The target was a DUF192 domain-containing protein from unclassified Candidatus Hadarchaeia, possibly one domain of it: MRLVNLTTGKLLASEVELADTFWRRFRGLMLRGKFQQGKALLFKFPKPGRRSVHMWFVRFSIDLVYLDSSFRVVELRAQLKPWRFYRPRATVSYLIELPAGTISRVRVEVGHEISLEGKR

The starting binder was a nanobody, numbered here sequentially along its chain: QVQLQESGGGLVQAGGSLRLSCTTSGLTYSPDAVSWFRQAPGEEREFVGAIFIRLGITDYADSVKGRFTISRDNAKNTFYLQMNSLKTEDTAVYYCAAIILDVSEGDGLALYWGQGTQVTVSS

Predicted complex (target, then binder):
Amino acid sequence: MRLVNLTTGKLLASEVELADTFWRRFRGLMLRGKFQQGKALLFKFPKPGRRSVHMWFVRFSIDLVYLDSSFRVVELRAQLKPWRFYRPRATVSYLIELPAGTISRVRVEVGHEISLEGKR
Amino acid sequence: QVQLQESGGGLVQAGGSLRLSCTTSGLTYSPDAVSWFRQAPGEEREFVGAIFIRLGITDYADSVKGRFTISRDNAKNTFYLQMNSLKTEDTAVYYCAAIILDVSEGDGLALYWGQGTQVTVSS
């Protein structure tokens, strides 16, 4: 699975892991040794809401891309550090967690449309 | 309303020990994670250690590993930070924080902070 920015044509991630259950969403990136460029963790929430992120037991900084139900970017947070907590202002249906620096490198902006594409 | 209350701070000589307590009240749900942070004057709040309640997993900042231990009272929602071999560099206001995940509301995640307790380590 891949995450592509349809607005810009740029690739966000080539290897996407789904967090579509309660436990997968809570665990997230906890206790992992690394989070390499090209990887992503895609959160699917059971219903829209303001979805806070915790960085407890996460050993590296990450970027956050929040999406509405139409996979449109509604909020961004770059460089969220370990042991931090982030509460978004937007109501969202999905969240993409990416290696720190991805938002800047591929120029993700609010209003961009994202696509989840099948495996290659 | 959720409240966290730290206690056990005070003045201690270098090489000494102190135990901080963090008591939770007003919770409908148990915390999923409890952590300790500290802040020295003019510095950012820094991570000290944490416990993930369901698995009993703990982790600590490198600066305190081997000296500080987090534990809990299984019969109470009270969490401890045992601080041994204290150094003057450990002088700070210590805060506990709790993360509550309410599954019934589709991952309603909340972070609560205590008001802090002063620890002063004298040489």

The site was rich in aromatic side chains. The target's F22, W23 and F26 lay in helices, while its loops supplied M30, L31, H54, W56, F57, W83 and F85, along with several arginines. The binder met this surface with all three CDR loops and part of its framework. Every structure and binding outcome here was computed, and none was measured. Each variant was built on, and compared with, the best design so far, called the baseline.

The first variant made two substitutions in the binder's CDR3, L to F at position 101 and L to I at position 109. L101 had rested against the target's F22 and F26, and L109 against its H54 and F85. The pair was predicted to boost binding greatly and became the baseline. F101 reached the target's F26, M30, H54 and W56, while I109 kept the old partners and added S52 and V53. Broader nonpolar contact probably helped, though neither substitution could be credited alone.

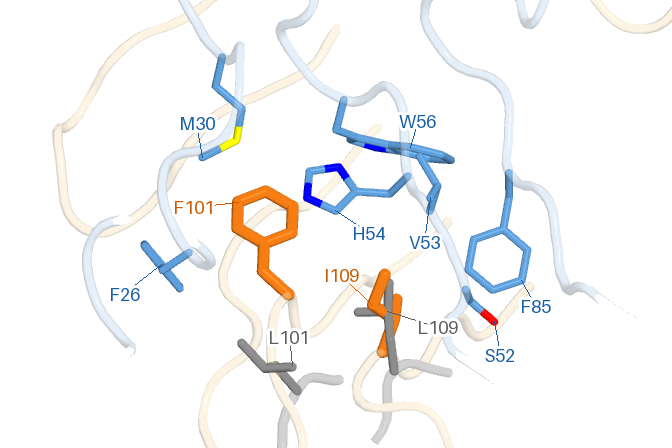
L to F at position 101 and L to I at position 109 near the target's F26, H54, W56 and F85, with old side chains gray, new ones orange and target residues blue. Only one of the repeated predictions is pictured each time, with dashes for its possible hydrogen bonds; only those that persist from model to model count as bonds in the text.

In CDR1 came A to F at position 33, where the alanine had only grazed the target's W56 and F57. This scored far above the baseline and was carried forward. The new ring lay against the target's M30, H54, W56 and F57, displacing the binder's F101 from M30 and W56. It likely filled a hydrophobic space that a methyl group had left mostly empty.

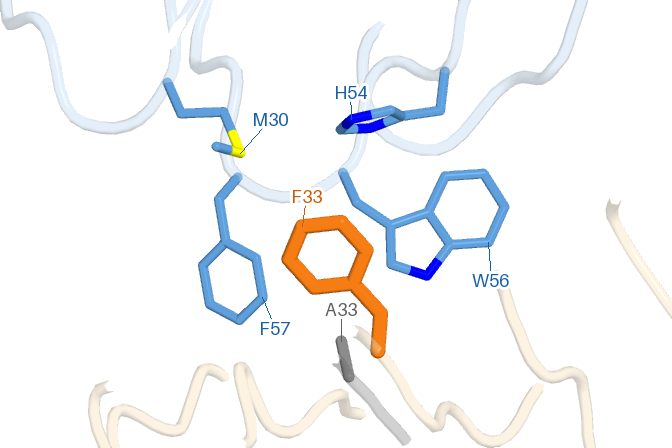
A to F at position 33, with the target's M30, H54, W56 and F57.

Next was F to D at position 101, whose ring now touched the target's F26 and H54. The substitution was computed to be unfavorable and was dropped. D101 formed a salt bridge with the target's R25 but gave up both earlier partners, and the binder's D32 lost F26 too. An ion pair, which competes with water, apparently could not replace the ring's packing.

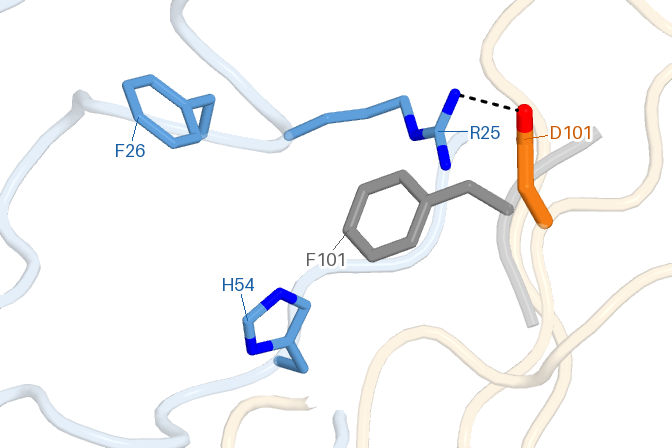
F to D at position 101, with the target's R25, F26 and H54.

Another variant combined I to F at position 57 with L to V at position 111. The binder's I57 had skimmed the target's L31 and F57, and L111 had leaned on its W56 and F85. The combination was predicted to diminish binding. The new phenylalanine met L31, but V111 no longer reached W56, and the binder's I99 and I109 lost H54 and F85 respectively. The shorter valine may have loosened CDR3, although it was not tested alone.

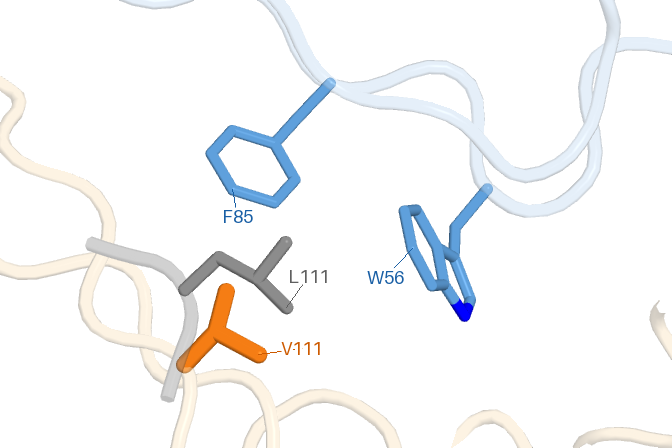
L to V at position 111, with the target's W56 and F85.

F to V at position 52 was then tried with I to V at position 99 and I to L at position 109. On the target, the binder's F52 had covered F26, M30 and F57; I99 had touched H54 and W56; and I109 had spanned S52, V53, H54 and F85. The variant scored below the baseline. L109 kept the same partners, whereas V52 retained only F57 and V99 only W56. The smaller valines were therefore the likelier cause.

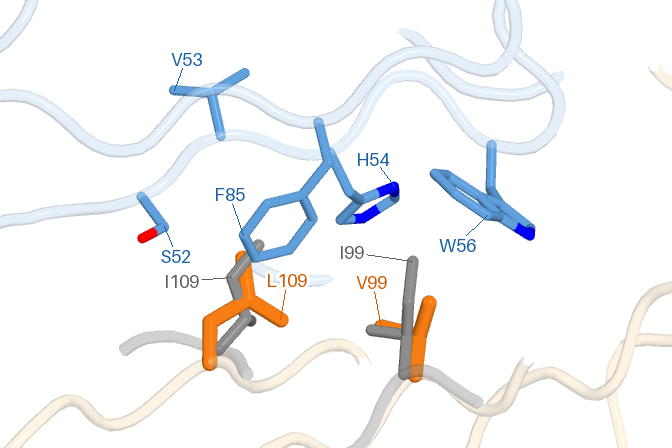
I to L at position 109 and I to V at position 99, with the target's S52, V53, H54, W56 and F85.

In CDR3, D to G at position 107 was paired with A to Y at position 110. D107 had made a backbone hydrogen bond to the target's R51, and A110 had brushed its F85. The pair was predicted to be neutral and was not kept. G107 made only glancing contact with the target's F22 and R51, and the tyrosine engaged F85 hardly more than alanine had.

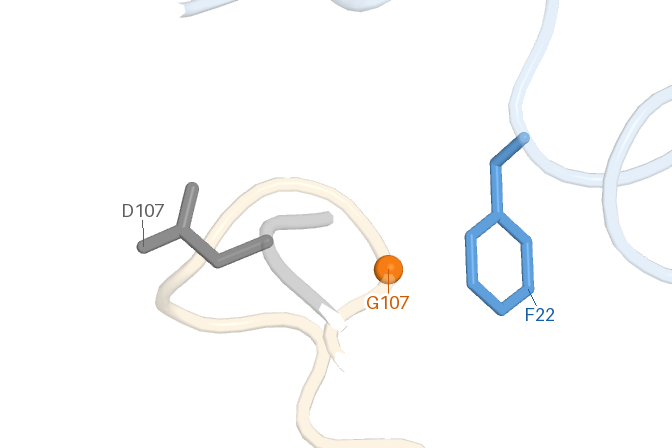
D to G at position 107 near the target's F22, with the old binder laid onto the new pose.

The same substitutions, D to G at position 107 and A to Y at position 110, were then joined by G to D at position 108, where the glycine had scarcely met the target's R51. This set was predicted to be beneficial and became the baseline. D108 lay against R51, hydrogen-bonded to the backbone and side chain of the target's S52, and formed a salt bridge with its R87. The binder's G107 and E105 both made backbone hydrogen bonds to R51, and E105 also gained the target's P46. Since the other two substitutions had been neutral by themselves, D108 made the difference in this setting, plausibly by suiting a polar, positively charged edge of the site.

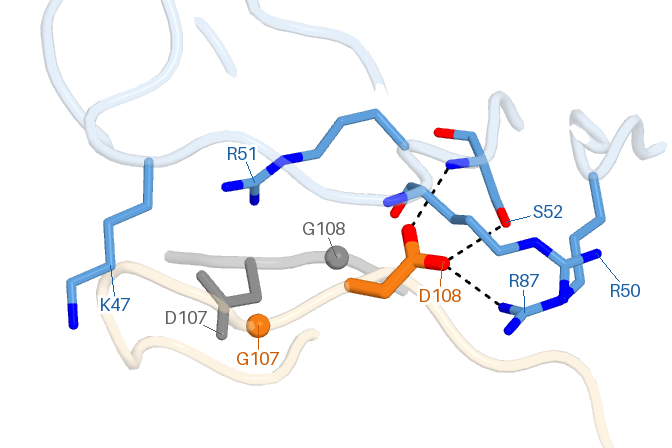
G to D at position 108 and D to G at position 107, with the target's K47, R50, R51, S52 and R87.

F to E at position 33 came with L to D at position 111. F33 had nestled among the target's M30, H54, W56 and F57, and L111 against its W56 and F85. The variant scored far below the baseline. The binder could not be placed reliably, so no new contacts could be read. Burying carboxylates among aromatic rings would cost them their hydration, a likely explanation for the pair's result.

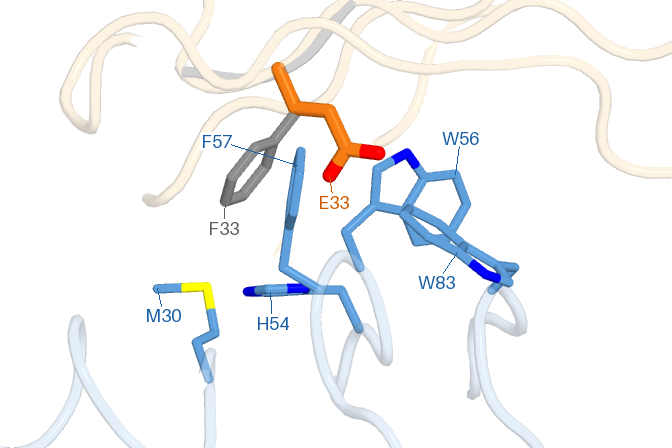
F to E at position 33 near the target's M30, H54, W56, F57 and W83, with the variant laid onto the earlier design's pose.

F to V at position 52 returned, alongside D to Y at position 59 and E to Q at position 105. On the target, the binder's F52 had touched F26, M30 and F57; D59 had touched F57 and W83; and E105 had touched P46, K47 and R51. Together these were predicted to be deleterious. Y59 kept its partners, Q105 lost P46, and V52 again held only F57. The recurrence cast suspicion on valine at position 52 without isolating it.

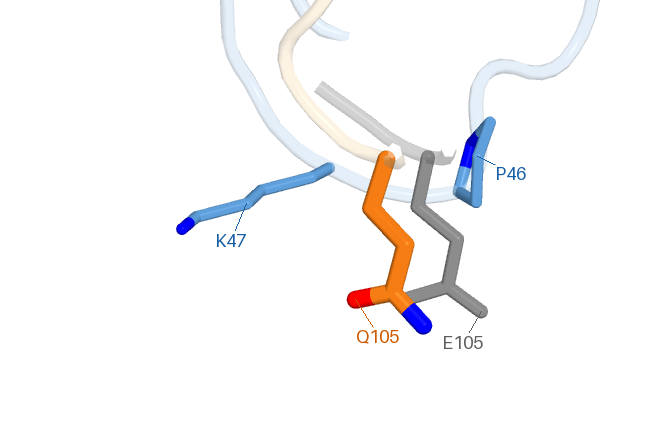
E to Q at position 105, with the target's P46 and K47.

Two CDR2 substitutions followed, F to W at position 52 and R to W at position 54. The phenylalanine had covered the target's F26, M30 and F57, and the arginine had lain along its W23 and F26. Predicted binding was essentially unchanged, and the baseline stood. W52 added the target's L31, while W54 found no stable partner. A gain and a loss may have cancelled, or both may have mattered little.

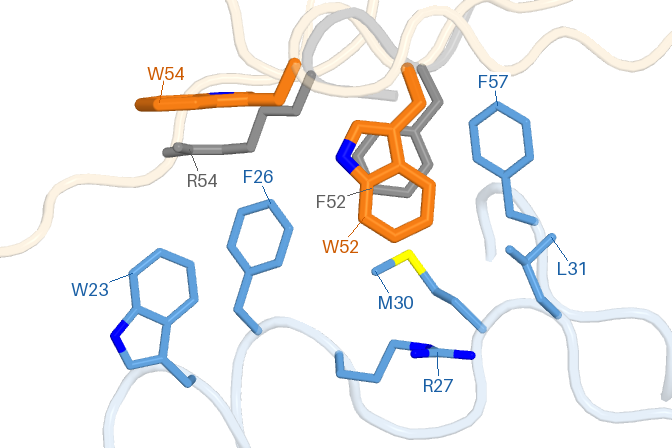
F to W at position 52 and R to W at position 54, with the target's W23, F26, M30, L31 and F57.

Nearby, L to F at position 55 replaced a side chain that had just grazed the target's L31. It scored level with the baseline. F55 made no lasting contact, suggesting that this position lay outside the useful interface.

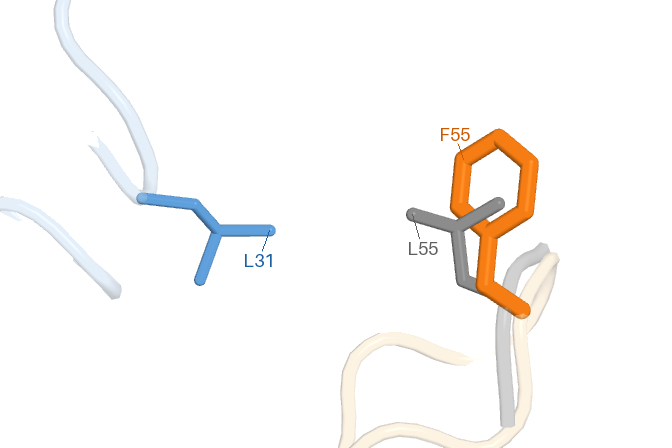
L to F at position 55, with the target's L31.

V to Q at position 103 was combined with E to D at position 105. V103 had touched the target's F22, and E105 its P46, K47 and R51. The pair was computed to be neutral. Both new residues kept those partners, including the backbone hydrogen bond to R51, which would depend little on side-chain length.

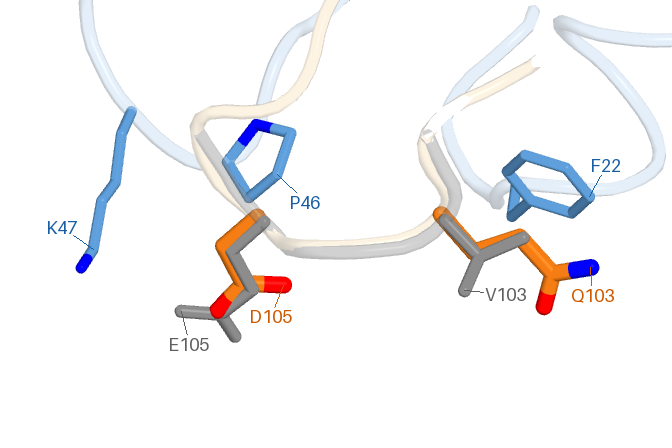
V to Q at position 103 and E to D at position 105, with the target's F22, P46 and K47.

With I to Y at position 51, the outgoing residue had only marginal contact with the target's F57. The predicted effect was negligible. Y51 remained just as marginal, so its ring seemingly offered the target nothing new.

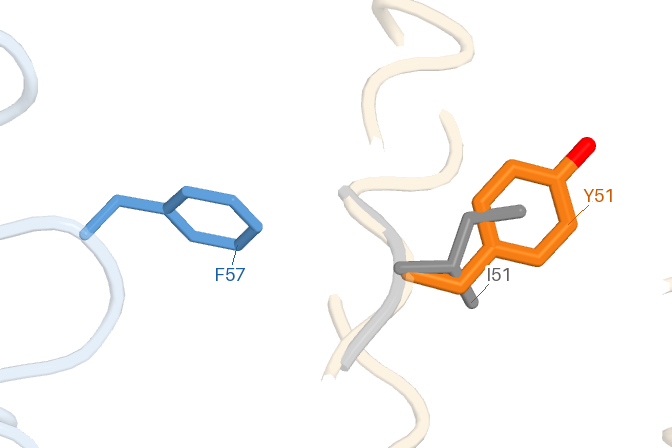
I to Y at position 51, with the target's F57.

D to N at position 59 altered a binder residue lying against the target's F57 and W83. This was predicted to be neutral as well. The similarly shaped asparagine kept both contacts, implying that the negative charge was dispensable.

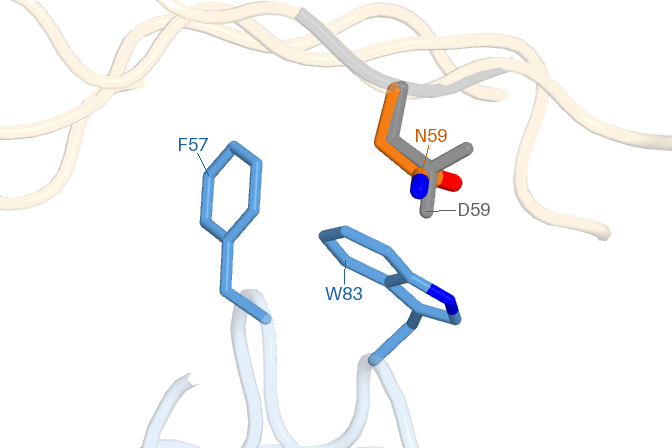
D to N at position 59, with the target's F57 and W83.

I to R at position 57 accompanied G to V at position 106. The isoleucine had skimmed the target's L31 and F57, and the glycine its K47 and R51. The variant scored about the same as the baseline. V106 met K47, and the binder's R57 met L31 but came close to the target's R59. Repulsion between these arginines may have offset the added contact.

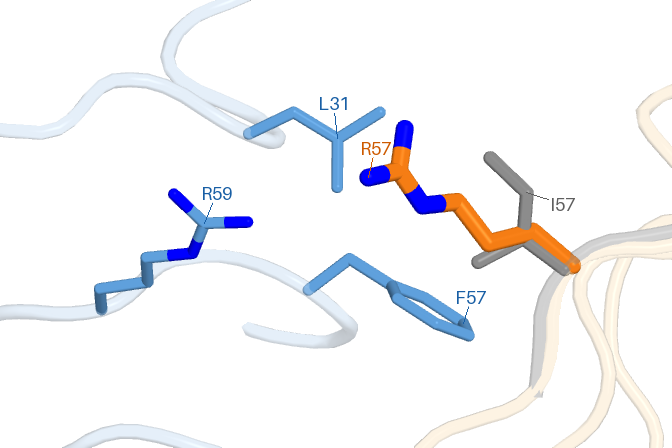
I to R at position 57, with the target's L31, F57 and R59.

Another set comprised S to I at position 35, D to L at position 59 and E to D at position 105. S35 had touched and hydrogen-bonded to the target's W56, D59 had met its F57 and W83, and E105 its P46, K47 and R51. This was computed to be strongly unfavorable. I35 still touched W56 but could not make the hydrogen bond, and the binder's framework residue F37 lost W83. L59 and D105 kept their partners, and D105 had been tolerated earlier. Replacing the small hydroxyl side chain with a branched one was the likeliest cause, though L59 could not be excluded.

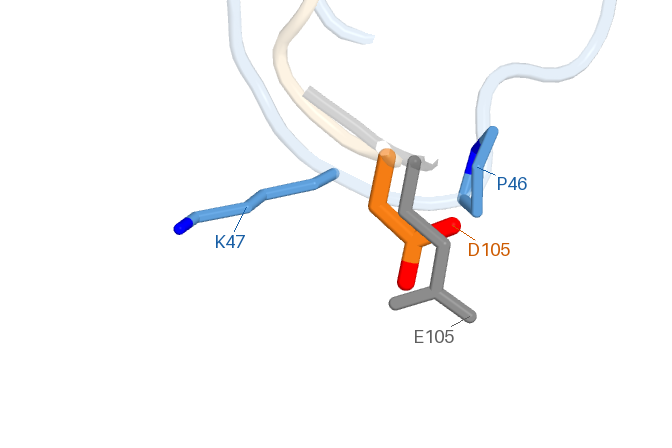
E to D at position 105, with the target's P46 and K47.

F to L at position 52 was paired with D to M at position 108. F52 had covered the target's F26, M30 and F57, and D108 had engaged its R51, S52 and R87. The pair was predicted to be neutral and was not adopted. L52 kept F26 and F57, while M108 kept only R51. Other contacts shifted, with the binder's F101 gaining the target's F22 and G106 making a backbone hydrogen bond to its R25. These may have compensated, so the aspartate's polar contacts did not appear indispensable.

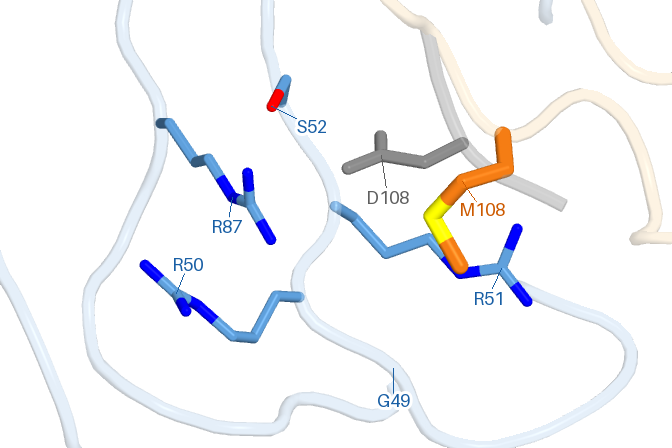
D to M at position 108, with the target's R50, R51, S52 and R87.

The best design overall carried F33, F101, G107, D108, I109 and Y110. It scored far above the starting nanobody and had a confidently predicted interface: QVQLQESGGGLVQAGGSLRLSCTTSGLTYSPDFVSWFRQAPGEEREFVGAIFIRLGITDYADSVKGRFTISRDNAKNTFYLQMNSLKTEDTAVYYCAAIIFDVSEGGDIYLYWGQGTQVTVSS

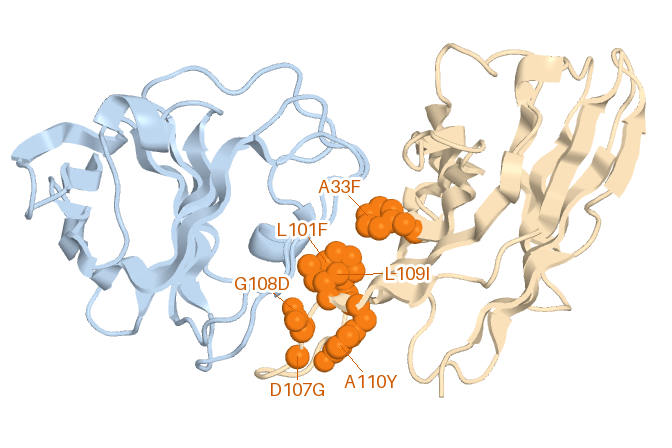
The whole final complex, with the target pale blue, the binder pale orange and side chains that differ from the start as orange spheres.

Above all, the predictions favored covering the target's aromatic surface with well-fitted hydrophobic side chains. The clearest case was phenylalanine at binder position 33, against the target's M30, H54, W56 and F57, supported by phenylalanine at 101 against F26 and H54. The favored designs also kept I99, I109 and L111 over the target's H54, W56 and F85, and framework F37 and F47 on its W83. Binder position 52 appeared to need a large nonpolar residue, with F, W and L all tolerated.

Polar groups were favored in particular places: serine at binder position 35 bonding to the target's W56, CDR3 backbone bonding to its R51, and a helpful but apparently replaceable aspartate at 108 beside its S52 and R87. Extra bulk at binder positions 51 and 55 brought no predicted gain. The predictions argued against aspartate at 101 and, less certainly because the substitutions came in groups, against acids at 33 and 111, valine at 52, 99 or 111, and isoleucine in place of S35.